User: The target is a bacterial acetyltransferase.

Target sequence: MYEFNHSHPSEVEKRESLIKEMFATVGENAWVEPPVYFSYGSNIHIGRNFYANFNLTIVDDYTVTIGDNVLIAPNVTLSVTGHPVHHELRKNGEMYSFPITIGNNVWIGSHVVINPGVTIGDNSVIGAGSVVIKDIPPNVVLLAFLAGLFAK

Starting minibinder: RRFTPEELERLKKAVFKDIERRVELSGNPNVFIDEDGNKFTKSAEMMMKVAEKVIEAVGKKEIPKLSAEEMNAFLGLHKLIERYADEIMAQ

This is the structural model for those sequences.
Amino acid sequence: MYEFNHSHPSEVEKRESLIKEMFATVGENAWVEPPVYFSYGSNIHIGRNFYANFNLTIVDDYTVTIGDNVLIAPNVTLSVTGHPVHHELRKNGEMYSFPITIGNNVWIGSHVVINPGVTIGDNSVIGAGSVVIKDIPPNVVLLAFLAGLFAK
Amino acid sequence: RRFTPEELERLKKAVFKDIERRVELSGNPNVFIDEDGNKFTKSAEMMMKVAEKVIEAVGKKEIPKLSAEEMNAFLGLHKLIERYADEIMAQ
């Protein structure tokens, strides 16, 4: 993580090599713009053709699974860990972790936060600035596009 | 209302011309750049095939059946297809 985040932009081969070492698994043609931040890396599984822009943060105290052809815009946070909202439940440092699953062909807009336990269905686009607390069904972009055109 | 056959042909031609331009802008025949600057490793031919499939489905008011690779291409196309469709329907 430190070496990757401090590498020169011209050091393409070094960055490609470090990307394959930082995560538990990563498919072919992955690219990450530094900086990137994560708790362990060893709980992060990534498919083929992954692209993430700068300031990706992954709190991977539990499993994060990312499919093929995922695009992540700048300043996105994936957190498998949260604290109880009620203060009585927090007073002893209680935390919970639930896996995050991102499907194939998902595009995540800038400044998105994905909360613990969320599944993002295949072929979905998450609008910039969203705080995602519930699962996102697959094919949201296609269905919204068709509904818009069919209603004209 | 439905697109007429003439309107669908106009839509297809406009979209194909824009696809050619966006691949040309990348400087790489296998890279398409959408209007937000996102790059897709797709040739103009691949993008045109997906666009045609989508436009034909729109004309029939049907849901196109897209593979994972075709859906990835569609993510680069949906905004430009919608924009040209809106322009045609406003005439």

Reply: Every structure and binding effect described here is predicted by computation, not measured.

User: What does F74Y do to the binder?

Reply: Binder Phe74, in helix 3, rests against target Val141, Leu142 and Phe145. Tyrosine is expected to hurt. The mutant has no reliable pose, but its added hydroxyl may be costly to bury among nonpolar side chains.

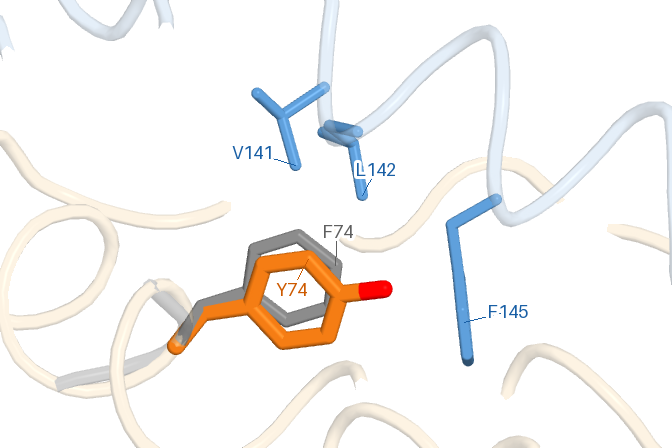
F74Y overlaid on the earlier design's pose, with the old side chain gray, the new one orange, and target Val141, Leu142 and Phe145 blue. Only one of the repeated predictions is pictured each time, with dashes for its possible hydrogen bonds; some don't hold up in repeat predictions, and the text doesn't count them.

User: What about K61R?

Reply: Lys61, in a binder loop, lies against target Phe150. The modelled interaction stays about the same, so the mutation is not kept. Arginine is similarly long and positive, though its contacts here are uncertain.

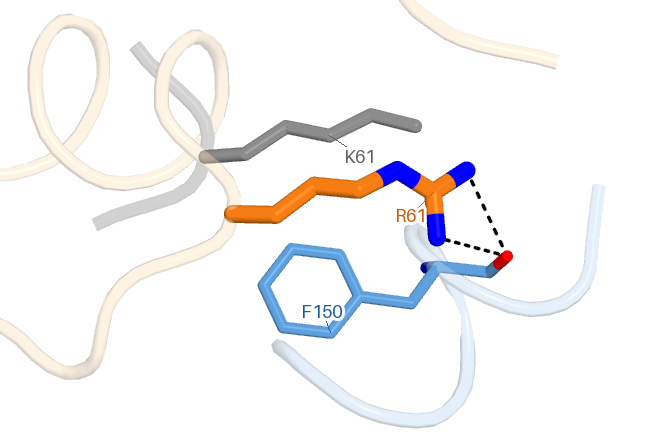
K61R beside target Phe150.

User: And R1Q?

Reply: Binder Arg1 shares a backbone-to-backbone hydrogen bond with target Lys152. Glutamine is expected to make little difference, and the starting sequence remains the working design. This mutant cannot be placed with confidence.

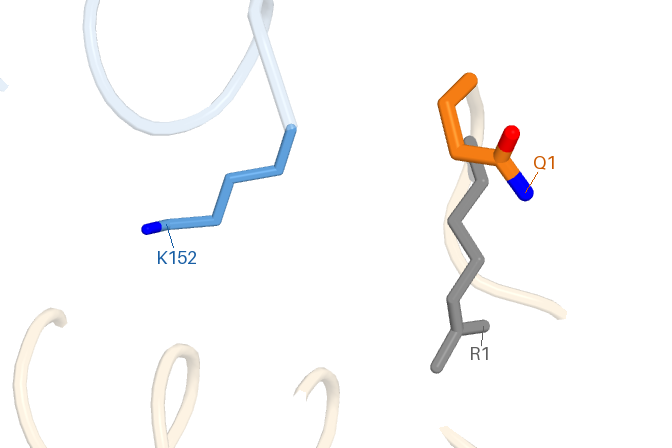
R1Q with target Lys152.

User: What happens with L75V+E82V?

Reply: On binder helix 3, Leu75 touches target Val141, and Glu82 touches target Phe145. The modelled interaction gets weaker. No dependable pose emerges, and neither mutation can be blamed alone, but valine is shorter and less suited to a helix than either original residue.

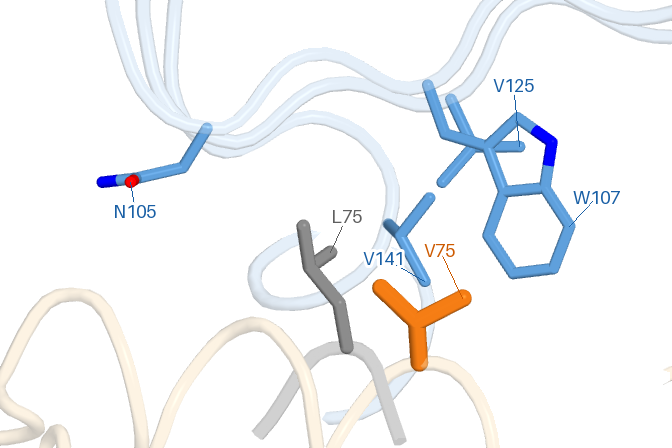
L75V with target Asn105, Trp107, Val125 and Val141.

User: How does R1S fare?

Reply: This again replaces the binder arginine whose backbone bonds to target Lys152. Predicted binding is essentially unchanged, so the working design stays. Serine keeps the hydrogen bond, presumably because it needs only main-chain atoms.

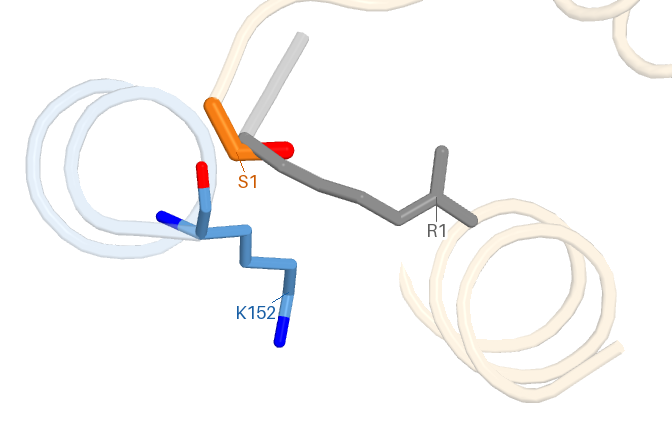
R1S with target Lys152.

User: What about V54L+L75F?

Reply: Binder Val54, in helix 2, meets target Phe145, while binder Leu75 meets target Val141. The pair is expected to help, and this mutant becomes the working design.

Binder Phe75 spans target Asn123, Val125 and Val141, whereas binder Leu54 only grazes target Leu142 and Phe145. Binder Leu66 also takes over from Pro64 against target Leu142. The ring's wider coverage may explain the gain, but the two mutations are not separated.

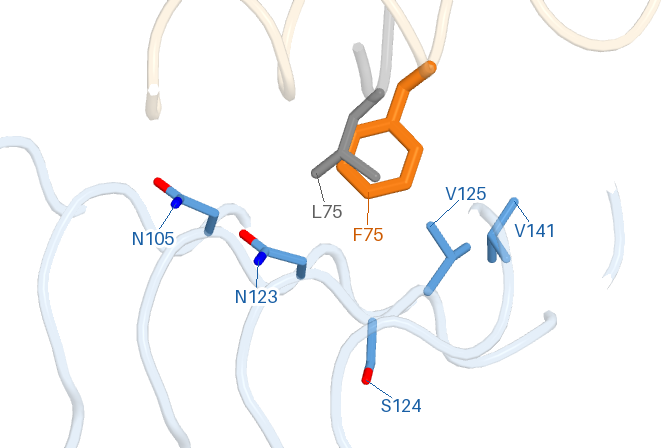
L75F with target Asn105, Asn123, Ser124, Val125 and Val141.

User: And K61R+N72F on that design?

Reply: Binder Lys61 now both leans on target Phe150 and hydrogen bonds to its backbone. Binder Asn72, in helix 3, has no consistent target partner. The modelled interaction gets much stronger, and both mutations are carried forward.

Binder Arg61 keeps the lysine's contacts, and Phe72 reaches target Asn69, Leu71 and Asn105. Meanwhile, binder Met71 leaves target Leu142, and binder Phe75 leaves target Val141. Covering a fresh patch with a ring is a plausible reason, since K61R alone is neutral in the starting design, but arginine may contribute in this setting.

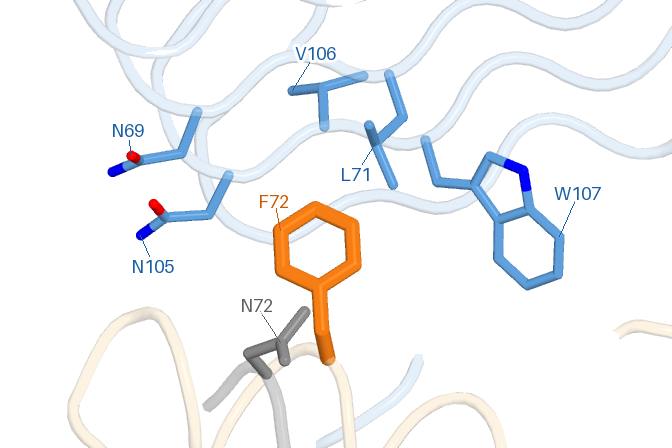
N72F with target Asn69, Leu71, Asn105, Val106 and Trp107.

User: What does R1Q do in this background?

Reply: Binder Arg1 still has its backbone bond to target Lys152. Here glutamine is expected to help, and it joins the working design. Gln1 loses that bond and merely brushes target Phe150, so the contacts do not explain the gain. A mutation's predicted effect can depend on the rest of the sequence.

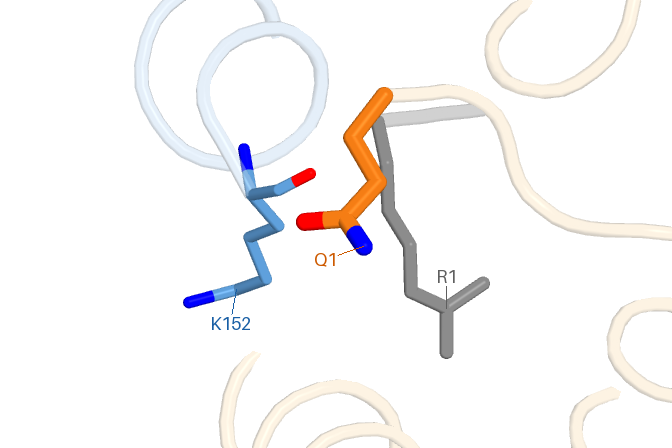
R1Q with target Lys152.

User: How about H78D?

Reply: His78, on binder helix 3, sits against target Val141 and Phe145. Aspartate is expected to hurt badly. It retains only Phe145, and binder Val58 and Leu66 lose their hold on target Phe145 and Leu142, respectively. New contacts from binder Ile63 to target Leu143 and binder Phe75 to target Val141 do not compensate. A short, charged side chain probably suits this greasy surface poorly.

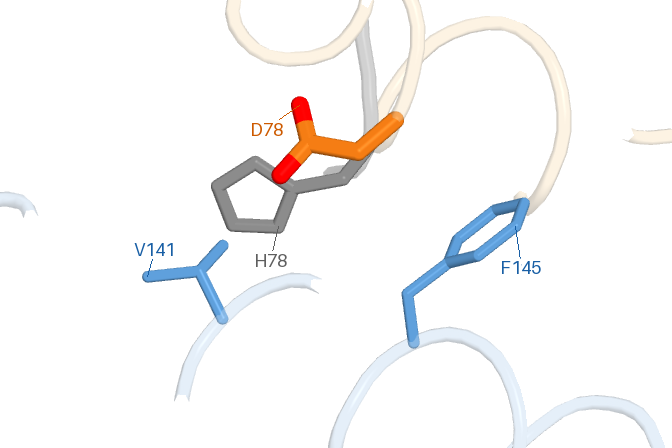
H78D with target Val141 and Phe145.

User: What comes of E62V+E82N?

Reply: Binder loop residue Glu62 skims target Leu146 and Phe150, and binder Glu82 lies on target Phe145. The modelled interaction gets far weaker.

Val62 skims the same residues, while Asn82 makes only faint contact with target Phe145, Leu149 and Lys152. Binder Leu54 and Val58 come away from Phe145, although binder Met71 and Phe75 regain target Leu142 and Val141. Looser packing around Phe145 may be responsible, but each mutation's share is unknown.

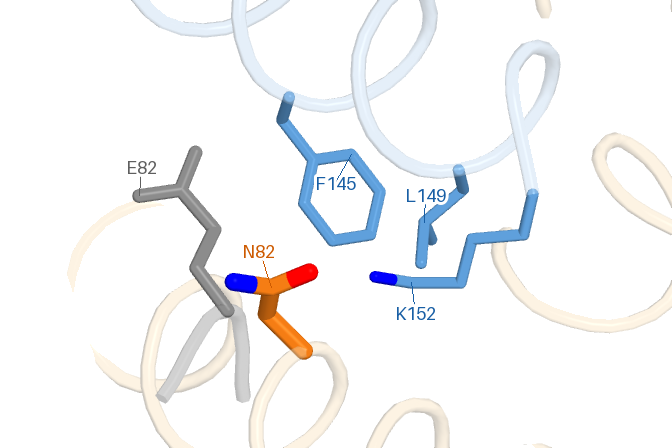
E82N with target Phe145, Leu149 and Lys152.

User: And V58I?

Reply: Val58, in binder helix 2, nestles against target Phe145 and Leu149. Isoleucine is expected to hurt. It keeps both partners, but binder Leu54 loses target Phe145, and binder Leu66 loses target Leu142. The extra methyl group may push neighbors out of a snug arrangement.

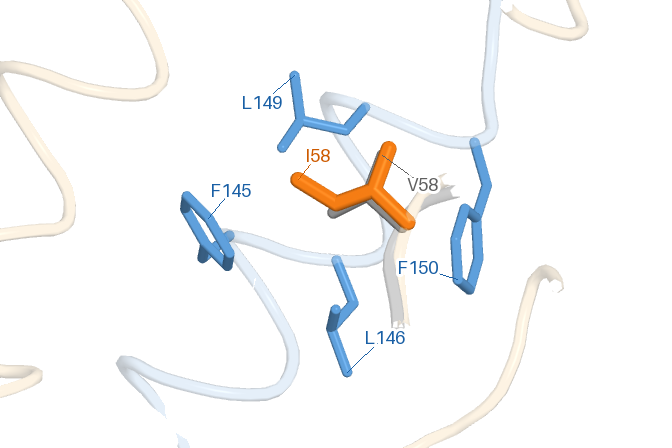
V58I with target Phe145, Leu146, Leu149 and Phe150.

User: What does L66H do?

Reply: Leu66 reaches from a binder loop to target Leu142. With histidine, the modelled interaction becomes much weaker. There is no trustworthy pose to inspect, but a polar ring is probably a poor substitute in a leucine-to-leucine contact.

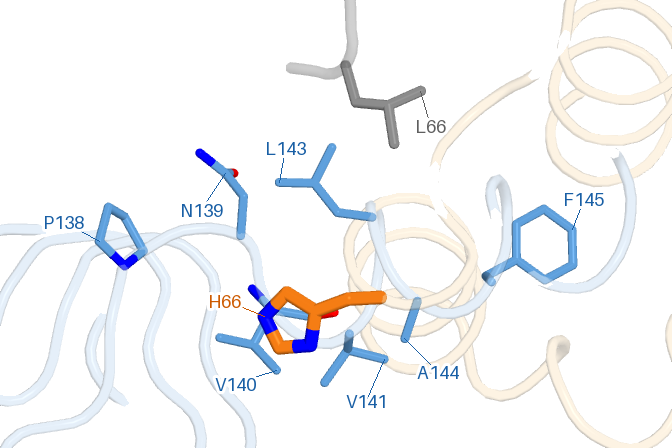
L66H overlaid on the earlier design's pose, with target residues including Val141, Leu143 and Phe145.

User: What about D18E+R61K?

Reply: Asp18, in binder helix 1, makes no lasting target contact, while binder Arg61 touches target Phe150 and bonds to its backbone. Together the mutations are expected to hurt. Glu18 gains no partner, and Lys61 still touches Phe150 but lacks the hydrogen bond. That loss may matter, although lysine makes the bond in an earlier design and D18E cannot be ruled out.

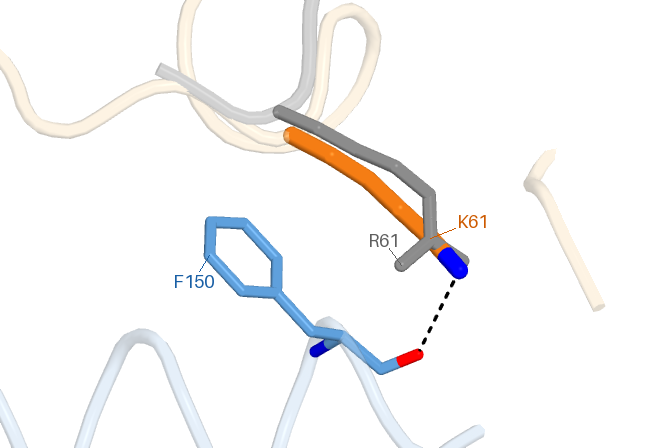
R61K beside target Phe150.

User: How does E82Q fare?

Reply: Binder Glu82 rests on target Phe145. The modelled interaction gets far weaker with glutamine. Gln82 shifts to target Leu149, and binder Leu54 also loses Phe145. Glutamine is nearly the same size as glutamate, so the negative charge may matter, though no salt bridge is seen for Glu82.

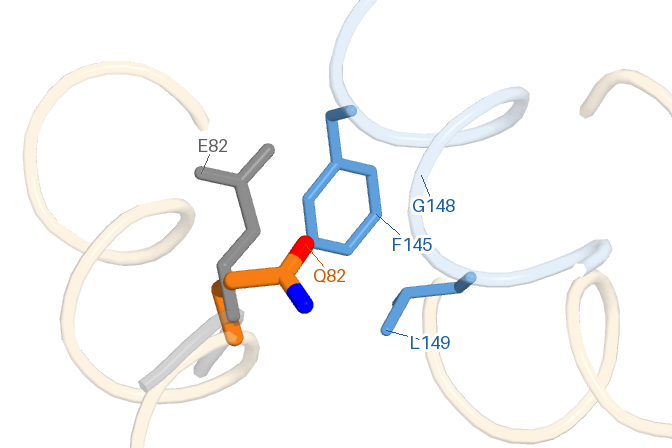
E82Q with target Phe145, Gly148 and Leu149.

User: And E82A?

Reply: This replaces the same binder glutamate against target Phe145. Alanine is expected to hurt greatly. It scarcely reaches target Phe145 and Leu149, and binder Leu54 again loses Phe145. A backbone bond gained between binder Gln1 and target Lys152 does not offset this. Taken with glutamine, the result suggests that both reach and charge count here.

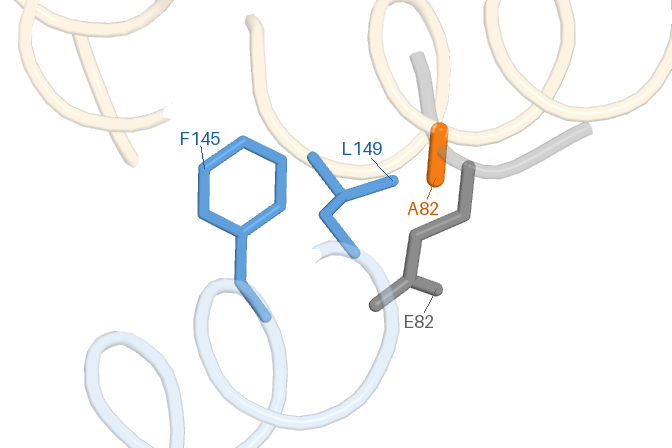
E82A with target Phe145 and Leu149.

User: What happens with K42H?

Reply: Lys42 sits in a binder loop without a stable target contact. The modelled interaction gets stronger, and the mutation enters the working design. His42 has no regular target partner either, so the contacts leave this gain unexplained.

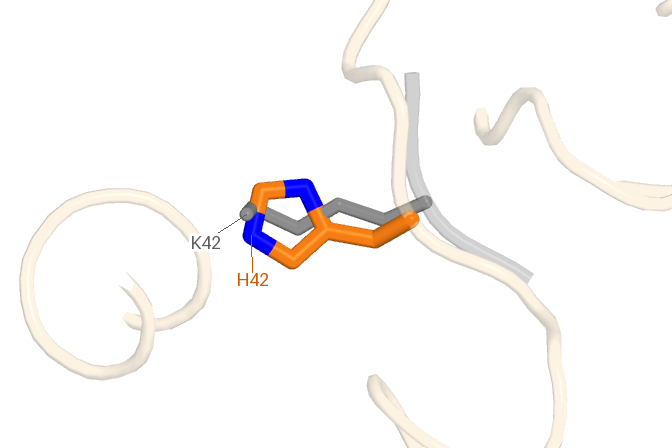
K42H, with no target residue near enough to draw.

User: Which design is best overall, and what does this target want from a binder?

Reply: The best carries R1Q+K42H+V54L+K61R+N72F+L75F. Its interface is confidently predicted, and its modelled interaction is much stronger than the starting design's.

Final sequence: QRFTPEELERLKKAVFKDIERRVELSGNPNVFIDEDGNKFTHSAEMMMKVAEKLIEAVGKREIPKLSAEEMFAFFGLHKLIERYADEIMAQ

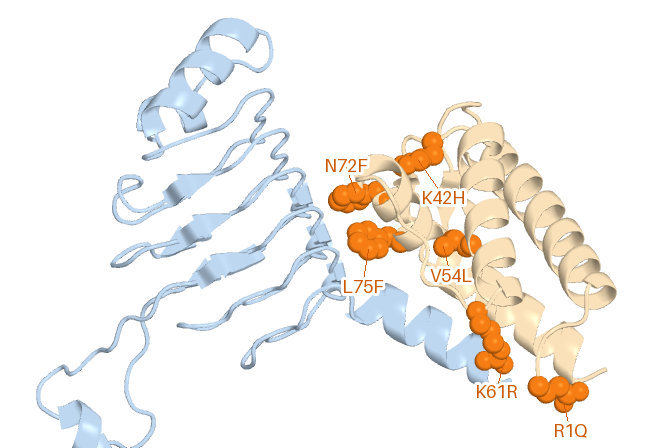
The final complex, with the target pale blue, the binder pale orange, and side chains that differ from the start as orange spheres.

The predictions favor close, largely nonpolar packing around target Phe145, which is surrounded by binder Leu54, Val58, Phe74, His78, Ile81 and Glu82. Nearby, binder Leu66 covers target Leu142, and binder Ile63 and Pro64 cover target Leu146.

The favored design also has aromatic rings at binder positions 72 and 75, each introduced alongside another mutation. Together they cover target Asn69, Leu71, Asn105, Asn123 and Val125, and join binder Asn38 and Phe40 on target Trp107. At the target's C-terminus, binder Arg61 bonds to the Phe150 backbone, and binder Asp86 forms a salt bridge with target Lys152, which binder Ala85 and Met89 also touch. Binder Gln1 and His42 are favored for reasons the contacts do not reveal.

The predictions argue against a hydroxyl at binder position 74, aspartate at 78, histidine at 66 and the extra bulk of isoleucine at 58. They favor keeping glutamate at 82, since every mutant that replaces it is expected to hurt.